Substitutions in a minibinder designed against a SiaC family regulatory phosphoprotein domain

Target, a SiaC family regulatory phosphoprotein domain-containing protein from Pseudomonadota (possibly one domain of it): MESLRLEPAKSTPLVDFNVSTRIFTIKGESYPENSFKFYEPILQWLDAFFEQVTDQDVTKLEISLPYINTSSSKCILMLLEKFEKAYQDGKSVVVNWYYDEENESEMECAQDFKEYVELEFNLIAEKGS

Starting binder, 86 residues: SPPMTEEQKAEYREQRPKIEALIREADAEEARLKGGEVTPELLERYKATARTLMEKLFASTVVSLQELILKALFRMWKVIKEIARQ

Modelled complex:
């Protein structure tokens, strides 16, 4: 299946799901007017991907969301649920969530999402430049 | 933000009291768990309450209801994990 790439825009993050490297990146702020419209094709792509994966190669979800609105948070929860189901089905997945160490709200947001899943979920603090 | 449609207003009126009742139930279950009543039956009931709230979140079109549910769910999953770690 083909990789998924959506370029970053004013209110939506970069989405780069590379099937060759198995590195799936979501990076940037997320506050679209219609979050489900933006995220639905991403969620559908993930369903198709995990349906056909039969190997034990690790799929790495790399997330950096400095700001995320409520409707986008709902969609990220749906996305994380697909990774959790894959994990429970015996597939190899890991989530790496990057946040600014000086931004308490980013840290709390990342911690909230970590609590939803049982899969390996790493909170990675980054220094501001 | 755009005003609510008539369908969204109807959803709000119907669902808000049901969501608030589920959150009160979750709060009562949490208090029992934190008070030392950690039984498999109570923990499964708490998880079932969380699953019901998740279903309402996915079905909801009203942002204020989604916010109310998300706040409760993040707290509940933290409690579930804290208990499982023991």
């Amino acid at each position: 299946m083909e990789s998924l790439r959506l370029e970053p825009a004013k209110s939506t993050p970069l989405v780069d799901f590379n099937v060759s490297t198995r590195i799936f990146t979501i990076k940037g702020e997320s506050y679209p007017e219609n979050s489900f419209k933006f995220y639905e094709p991403i969620l559908q792509w993930l369903d198709a991907f995990f349906e056909q994966v039969t190997d034990q190669d690790v799929t790495k979800l790399e997330i950096s969301l400095p700001y995320i609105n409520t409707s986008s948070s709902k969609c990220i929860l749906m996305l994380l649920e697909k990774f959790e189901k894959a994990y429970q089905d015996g597939k190899s997945v890991v989530v790496n969530w990057y946040y600014d160490e000086e931004n308490e709200s980013e840290m709390e947001c990342a911690q909230d999402f970590k609590e939803y899943v049982e899969l390996e979920f790493n909170l990675i603090a980054e220094k501001g430049s | 933000s755009p005003p609510m449609t008539e369908e969204q207003k109807a959803e709000y009126r119907e669902q808000r009291p049901k969501i608030e009742a589920l959150i009160r139930e979750a709060d009562a279950e949490e208090a029992r768990l934190k008070g030392g009543e950690v039984t498999p039956e109570l923990l499964e009931r708490y998880k079932a309450t969380a699953r019901t709230l998740m279903e309402k979140l996915f079905a909801s079109t009203v942002v204020s209801l989604q916010e109310l549910i998300l706040k409760a769910l993040f707290r509940m999953w933290k409690v579930i994990k804290e208990i499982a770690r023991q």

The site on the target was mostly helical. One stretch supplied Thr70, Ser71, Ser73, Lys74, Leu77, Met78 and Glu81, and another supplied Asp112, Phe113, Lys114, Glu115 and Tyr116, with Glu33, Val117 and Glu118 in loops. All structures and outcomes were computed rather than measured, so every statement about binding is a prediction drawn from a modelled interface.

The starting binder met this surface with its second and third helices and the loop between them. From helix 2, Met54 lay against target Leu77 and Tyr116, Leu57 against target Lys74, and Phe58 against target Met78. The backbones of binder Leu57, Phe58 and Ser60 formed hydrogen bonds with target Lys74. From helix 3, Glu67 hydrogen-bonded to target Thr70, Phe74 rested on target Asp112 and Phe113, Trp77 covered target Glu115 and Tyr116, and Lys81 reached the target backbone at Lys114 and Val117.

Substitutions always refer to the binder. Each variant was built on and compared with the reference, meaning the highest-ranked design up to that point, initially the starting binder.

(1) E67L was far inferior to the reference by the score. Binder Glu67, in helix 3, had rested against target Thr70 and hydrogen-bonded to it. The leucine variant could not be placed on the target with confidence, leaving no new contacts to inspect. Leucine cannot pair with a threonine hydroxyl and branches closer to the backbone than glutamate, so either the missing bond or the altered shape might have been responsible. The starting binder remained the reference.

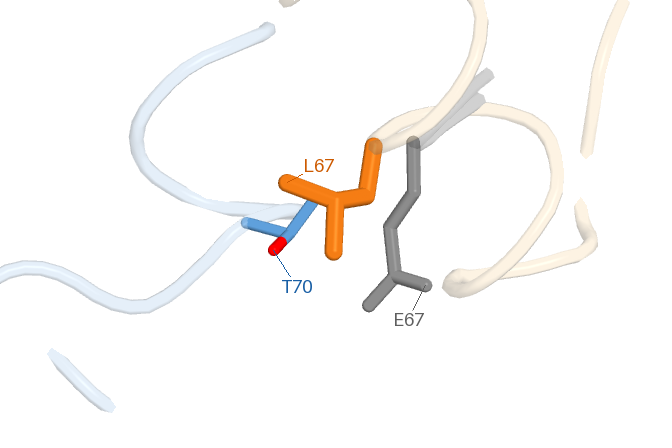
E67L beside target Thr70, with the old side chain in gray, the new one in orange and target residues in blue. The close-ups each come from a single predicted structure, whose polar contacts are dashed; the text follows the consensus of the predictions, so the two can differ.

(2) W77F ranked about level with the reference. Phenylalanine at this helix 3 position covered target Glu115 and Tyr116 just as tryptophan had, although binder Glu67 lost its hydrogen bond to target Thr70. An aromatic face seemed to be sufficient here, with little owed to the extra size or the ring nitrogen of the indole. With no gain, Trp77 was retained.

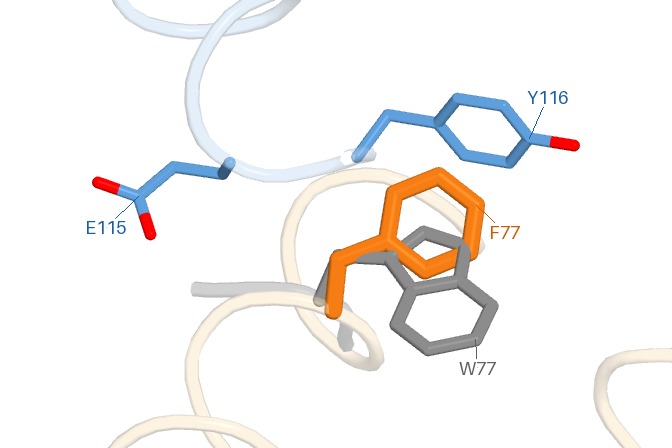
W77F with target Glu115 and Tyr116.

(3) L70I outperformed the reference in silico. Both leucine and isoleucine at this helix 3 position only grazed target Thr70, Ser73, Lys74 and Leu77. The visible changes lay elsewhere: binder Phe74 gained contact with target Leu77, while binder Met54 lost it. Moving the side-chain branch nearer the backbone may have let the neighbouring hydrophobic groups settle differently, though the residue's own contacts did not explain the gain. This variant became the reference.

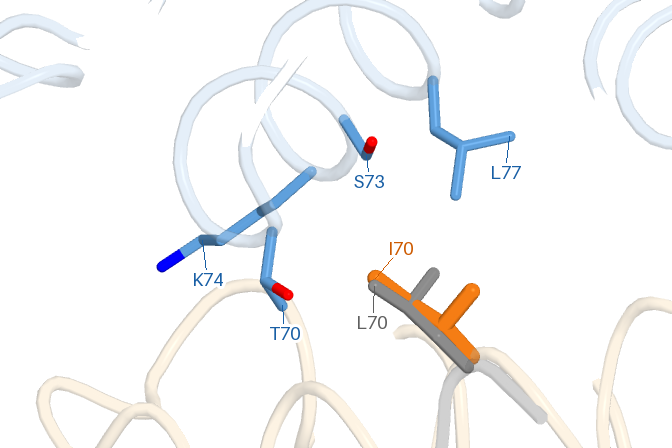
L70I with target Thr70, Ser73, Lys74 and Leu77.

(4) F58L/S60L was predicted to weaken binding greatly. In the reference, the ring of binder Phe58 in helix 2 lay against target Met78 and Glu81, and the backbones of Phe58 and the loop residue Ser60 hydrogen-bonded to target Lys74. The variant had no reliable binding geometry. Leucine offers less surface than phenylalanine, and a bulkier residue in the loop could have disturbed the backbone around the target lysine, but these effects could not be separated. Neither substitution was kept.

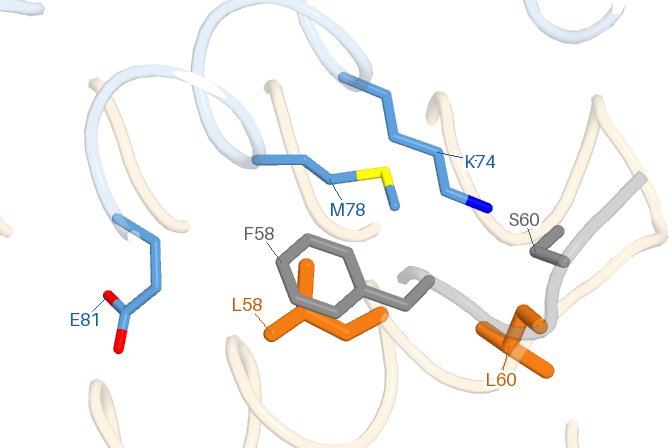
F58L/S60L near target Lys74, Met78 and Glu81.

(5) E67L, now in the Ile70 background, again ranked far lower. Binder Glu67 had the same hydrogen bond and side-chain contact with target Thr70 as before, and once more the leucine variant yielded no trustworthy complex. The gain at binder position 70 evidently did not make leucine acceptable one helical turn away, and the reference was unchanged.

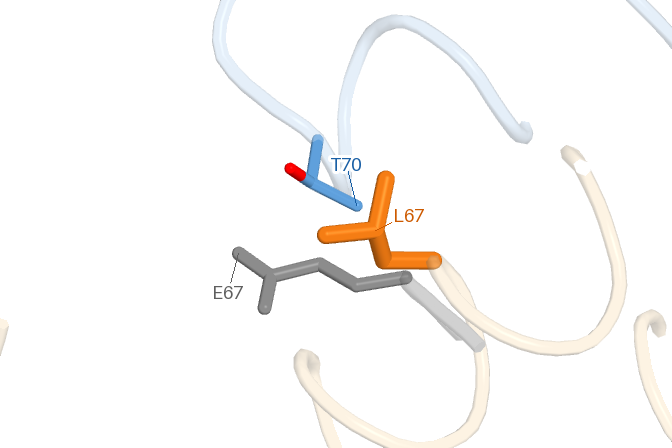
E67L in the Ile70 background, beside target Thr70.

(6) For M54Q/K78Y, the predicted effect was positive. Glutamine at binder position 54 in helix 2 preserved the contact that methionine had made with target Tyr116 and added a hydrogen bond to it. In helix 3, binder Tyr78 merely brushed target Glu115, as the lysine had, and binder Phe58 gained contact with target Leu77. An amide suits a tyrosine partner because it can lie against the ring and also pair with the hydroxyl. That made Gln54 a plausible source of the gain, although it was not tested alone. Both substitutions were carried forward.

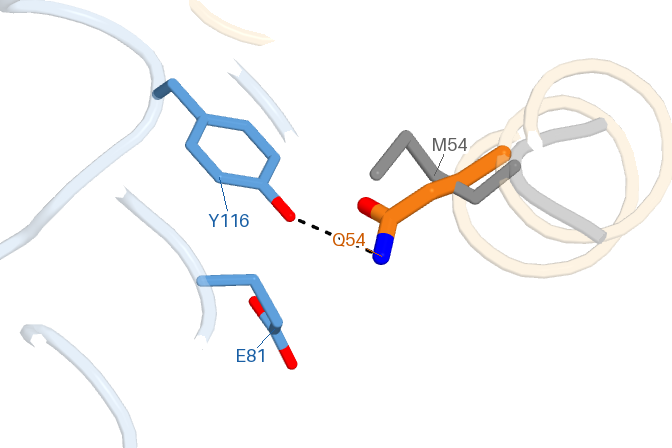
M54Q with target Glu81 and Tyr116.

(7) L57M/Q66M underperformed in silico by a wide margin. Binder Leu57 in helix 2 and Gln66 in helix 3 had both lain against target Lys74. Met57 contacted target Leu77 instead, and binder Phe58 lost its own contact with that leucine. Met66 still touched target Lys74 and also reached target Ser71. The longer, more flexible Met57 may have left the target lysine less well enclosed and displaced the neighbouring ring, but a contribution from Met66 could not be excluded. The variant was discarded.

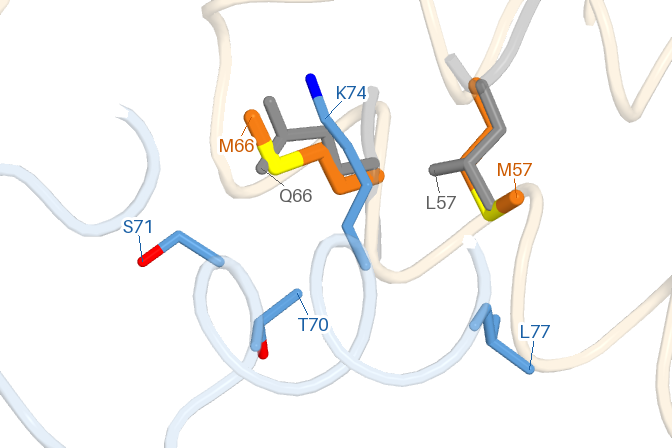
L57M/Q66M with target Thr70, Ser71, Lys74 and Leu77.

(8) Q54I/F58H ranked far below the reference. Binder Gln54 had hydrogen-bonded to target Tyr116, and binder Phe58 had covered target Leu77 and Met78 while its backbone bonded to target Lys74. The model found no dependable arrangement for the variant. Isoleucine has no polar group to offer the tyrosine, and histidine puts a smaller, more polar ring against a hydrophobic patch. Either change could have been costly, and neither was adopted.

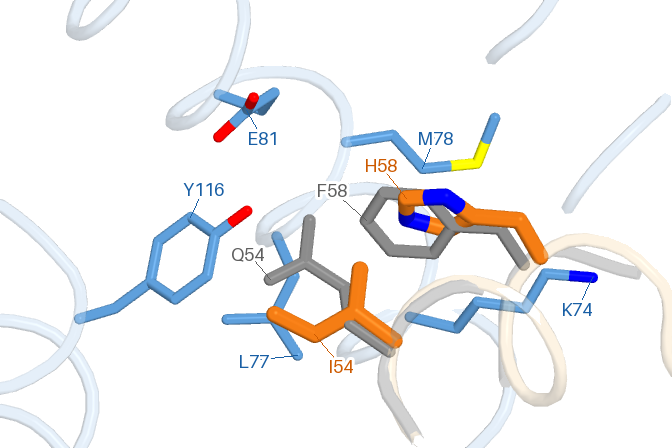
Q54I/F58H laid onto the earlier design's pose, with target Lys74, Leu77, Met78, Glu81 and Tyr116.

(9) The predicted effect of F58I/S60E was strongly negative. Both binder positions kept their backbone hydrogen bonds to target Lys74, and Ile58 still touched target Met78, but it no longer reached target Leu77. Glu60 formed no salt bridge with the lysine. The backbone bonds alone were therefore not enough. Isoleucine probably covered too little of the hydrophobic patch, though the new charge in the loop may also have mattered. The reference stood.

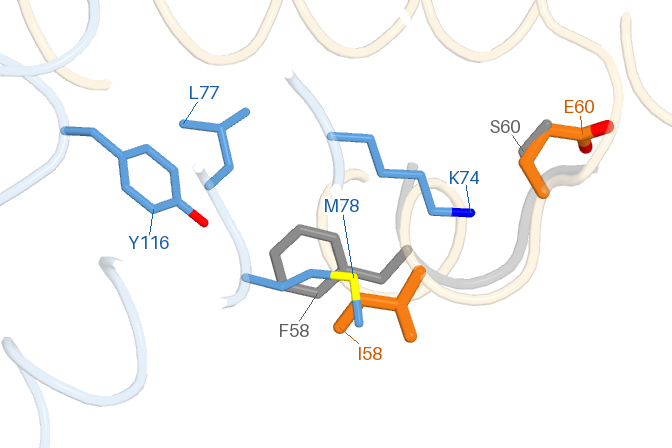
F58I/S60E with target Lys74, Leu77, Met78 and Tyr116.

(10) F58E/W77K was greatly inferior by the score. Binder Glu58 gave up the backbone hydrogen bond to target Lys74, which it now scarcely touched, along with the contacts with target Leu77 and Met78. Binder Lys77 kept contact with target Tyr116, but lost those that tryptophan had made with target Leu77 and Glu115. The disruption spread: binder Gln54 no longer lay against target Tyr116, and binder Ser60 and Gln66 lost their interactions with target Lys74, although binder Ile70 gained contact with target Leu77. Exchanging both aromatic rings for charged chains presumably stripped the cover from the site's nonpolar surface. The variant was dropped.

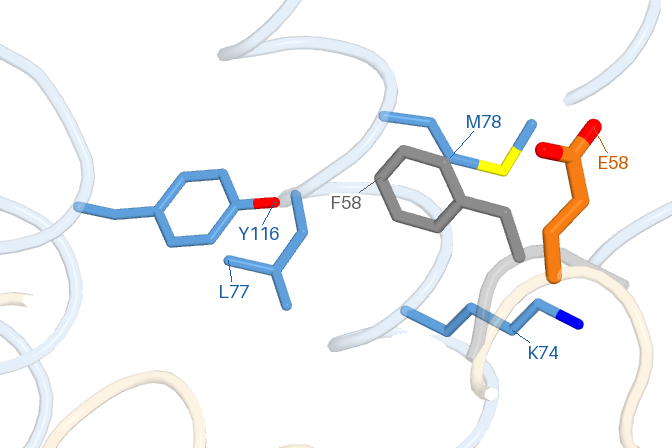
F58E with target Lys74, Leu77, Met78 and Tyr116.

(11) Q54N/Y78R was predicted to strengthen binding. The shorter Asn54 of the binder kept the hydrogen bond to target Tyr116, though it no longer lay against that residue. Binder Arg78 formed a salt bridge with target Asp112, whereas tyrosine had only skimmed target Glu115. Elsewhere, binder Glu67 ceased to rest on target Thr70. A long, positively charged side chain is a natural match for this acidic edge of the site, but the comparison did not apportion the gain between the substitutions. Both entered the new reference.

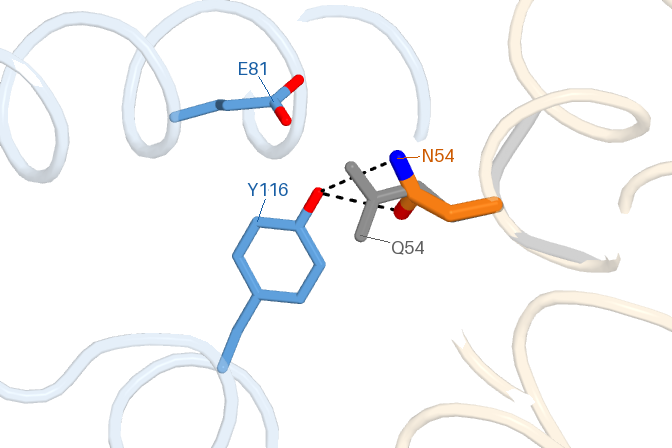
Q54N with target Glu81 and Tyr116.

(12) K81N ranked much lower. Binder Lys81 in helix 3 had extended across target Glu115 to hydrogen-bond with the target backbone at Lys114 and Val117, where a helix gives way to a loop. With asparagine, the position of the binder became uncertain. Backbone carbonyls at the end of a helix are good partners for an ammonium group, and the short, neutral amide probably lacked both the reach and the charge to engage them. Lys81 was retained.

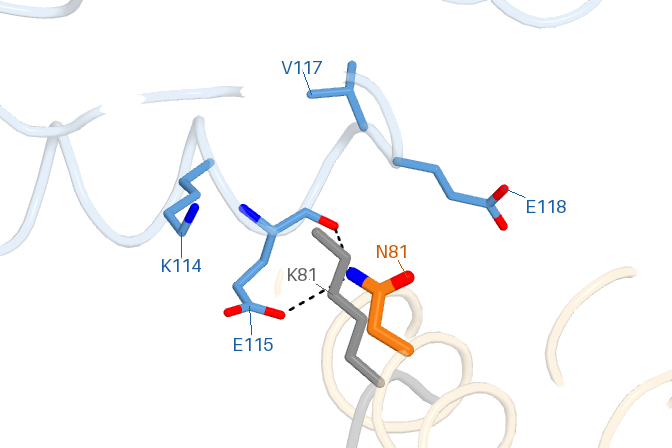
K81N with target Lys114, Glu115, Val117 and Glu118.

(13) F74A underperformed severely in silico. Binder Phe74 in helix 3 had contacted target Leu77, Asp112 and Phe113, spanning both helical stretches of the site. The alanine variant gave no credible complex. A methyl group would leave most of that space empty, so this single substitution pointed to the ring as a central hydrophobic anchor. It stayed in the reference.

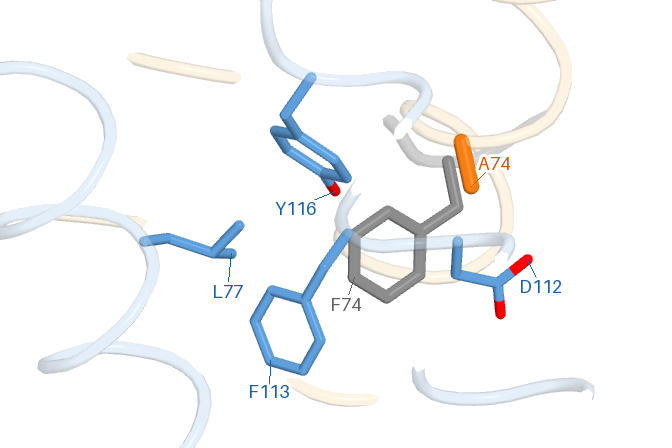
F74A with target Leu77, Asp112, Phe113 and Tyr116.

(14) L57F/F74Y was predicted to weaken binding sharply. Binder Leu57 had lain along target Lys74 and bonded to it through the backbone, while binder Phe74 had sat against target Leu77, Asp112 and Phe113. No placement of the variant was convincing. Both substitutions added bulk at closely fitted positions, and the tyrosine hydroxyl would also need a polar partner if buried. Crowding at either place was a possible cause, and both were rejected.

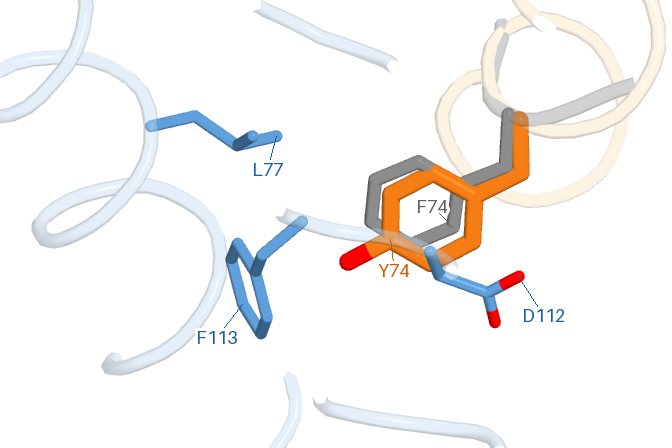
F74Y laid onto the earlier design's pose, with target Leu77, Asp112 and Phe113.

(15) E67A was superior to the reference by the score. By this stage binder Glu67 made only marginal contact with target Thr70, and alanine did the same. Nearby, binder Ile70 gained closer contact with target Ser73 and Lys74. A small, helix-favouring residue may have allowed helix 3 to sit more snugly. The result also suggested that the trouble in variants 1 and 5 lay in leucine's branched bulk rather than in the missing hydrogen bond, which alanine cannot make either. Ala67 was carried forward.

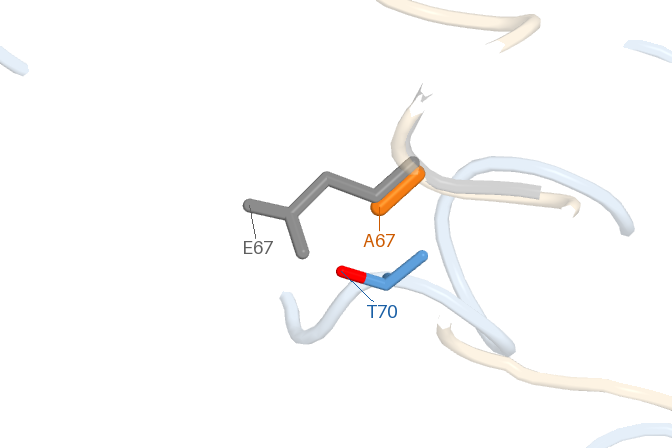
E67A beside target Thr70.

(16) For R78Y, the predicted effect was large and negative. Arginine and tyrosine at binder position 78 both lay against target Glu115, and the salt bridge to target Asp112 was already absent from the current reference, so the contacts did not account for the drop. Loss of positive charge near the acidic residues was a reasonable inference. Tyrosine had, however, replaced lysine in the higher-ranking variant 6, so the preference may be specific to arginine or depend on the background. Arg78 was kept.

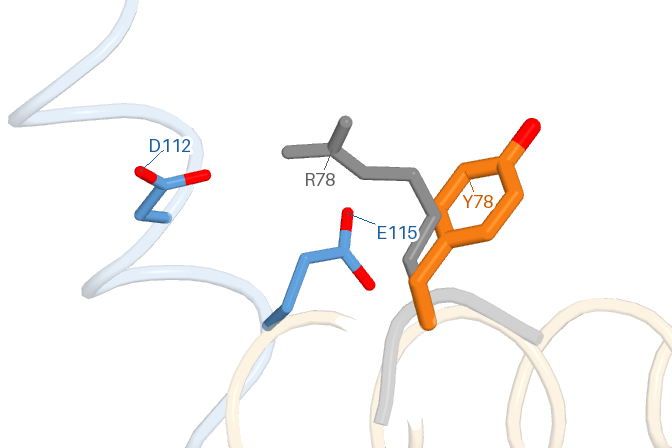
R78Y with target Asp112 and Glu115.

(17) L57I ranked far lower than the reference. Binder Leu57 had met target Lys74 with both its side chain and a backbone hydrogen bond, and the isoleucine variant could not be modelled confidently in the site. Because the two residues are isomers, the difference probably lay in shape: branching next to the backbone could disturb this part of helix 2 and its fit around the lysine. Variants carrying methionine or phenylalanine here had also fared poorly, though each had a second substitution. Leu57 was retained.

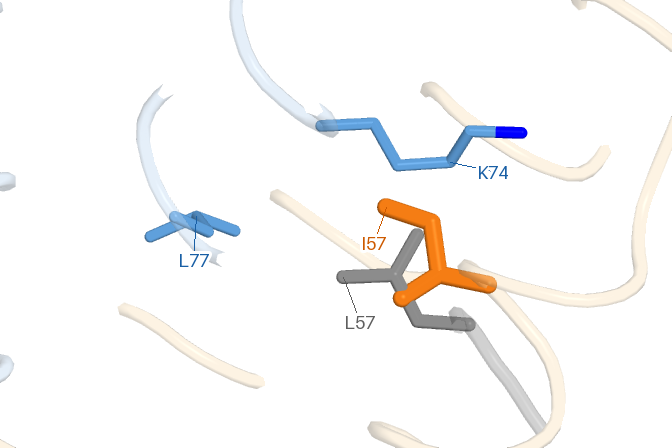
L57I with target Lys74 and Leu77.

The best design overall was variant 15, which differed from the start by M54N/E67A/L70I/K78R. It ranked far higher than the starting binder, and its interface was predicted with confidence.

Final binder: SPPMTEEQKAEYREQRPKIEALIREADAEEARLKGGEVTPELLERYKATARTLNEKLFASTVVSLQALIIKALFRMWRVIKEIARQ

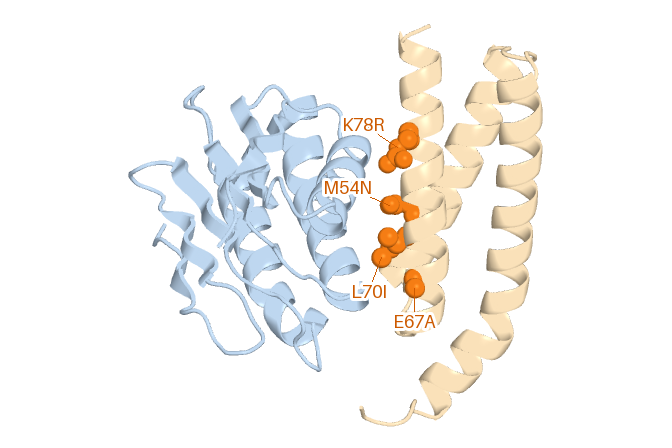
The whole final complex, with the target in pale blue, the binder in pale orange and the side chains that differ from the start as orange spheres.

Taken together, the predictions favoured a binder that enclosed target Lys74 and covered the hydrophobic surface beside it. In the final model, that lysine was held by the backbones of binder Leu57, Phe58 and Ser60 and flanked by the side chains of binder Leu57, Gln66 and Ile70, with binder Val63 resting on target Thr70. Leucine was preferred at binder position 57, isoleucine over leucine at 70, and a small residue at 67. Phenylalanine was favoured at binder position 74, against target Leu77, Asp112 and Phe113, and at 58, against target Leu77, Met78 and Glu81, although position 58 was never varied alone. Either tryptophan or phenylalanine served at binder position 77.

Around this core, the predictions favoured long, basic side chains facing the acidic edge: binder Arg78 against target Glu115, and binder Lys81, which finally formed a salt bridge with that glutamate and hydrogen bonds to the target backbone at Lys114, Glu115 and Val117. An amide at binder position 54, bonded to target Tyr116, accompanied gains but was not isolated. The changes to avoid in the binder, by these predictions, were leucine at 67, isoleucine at 57, removal of the ring at 74, a short neutral residue at 81 and tyrosine in place of Arg78. On the weaker evidence of paired substitutions, they also included replacing Phe58 or Ser60, adding bulk at 57 or 74, methionine at 66 and a charge at 77.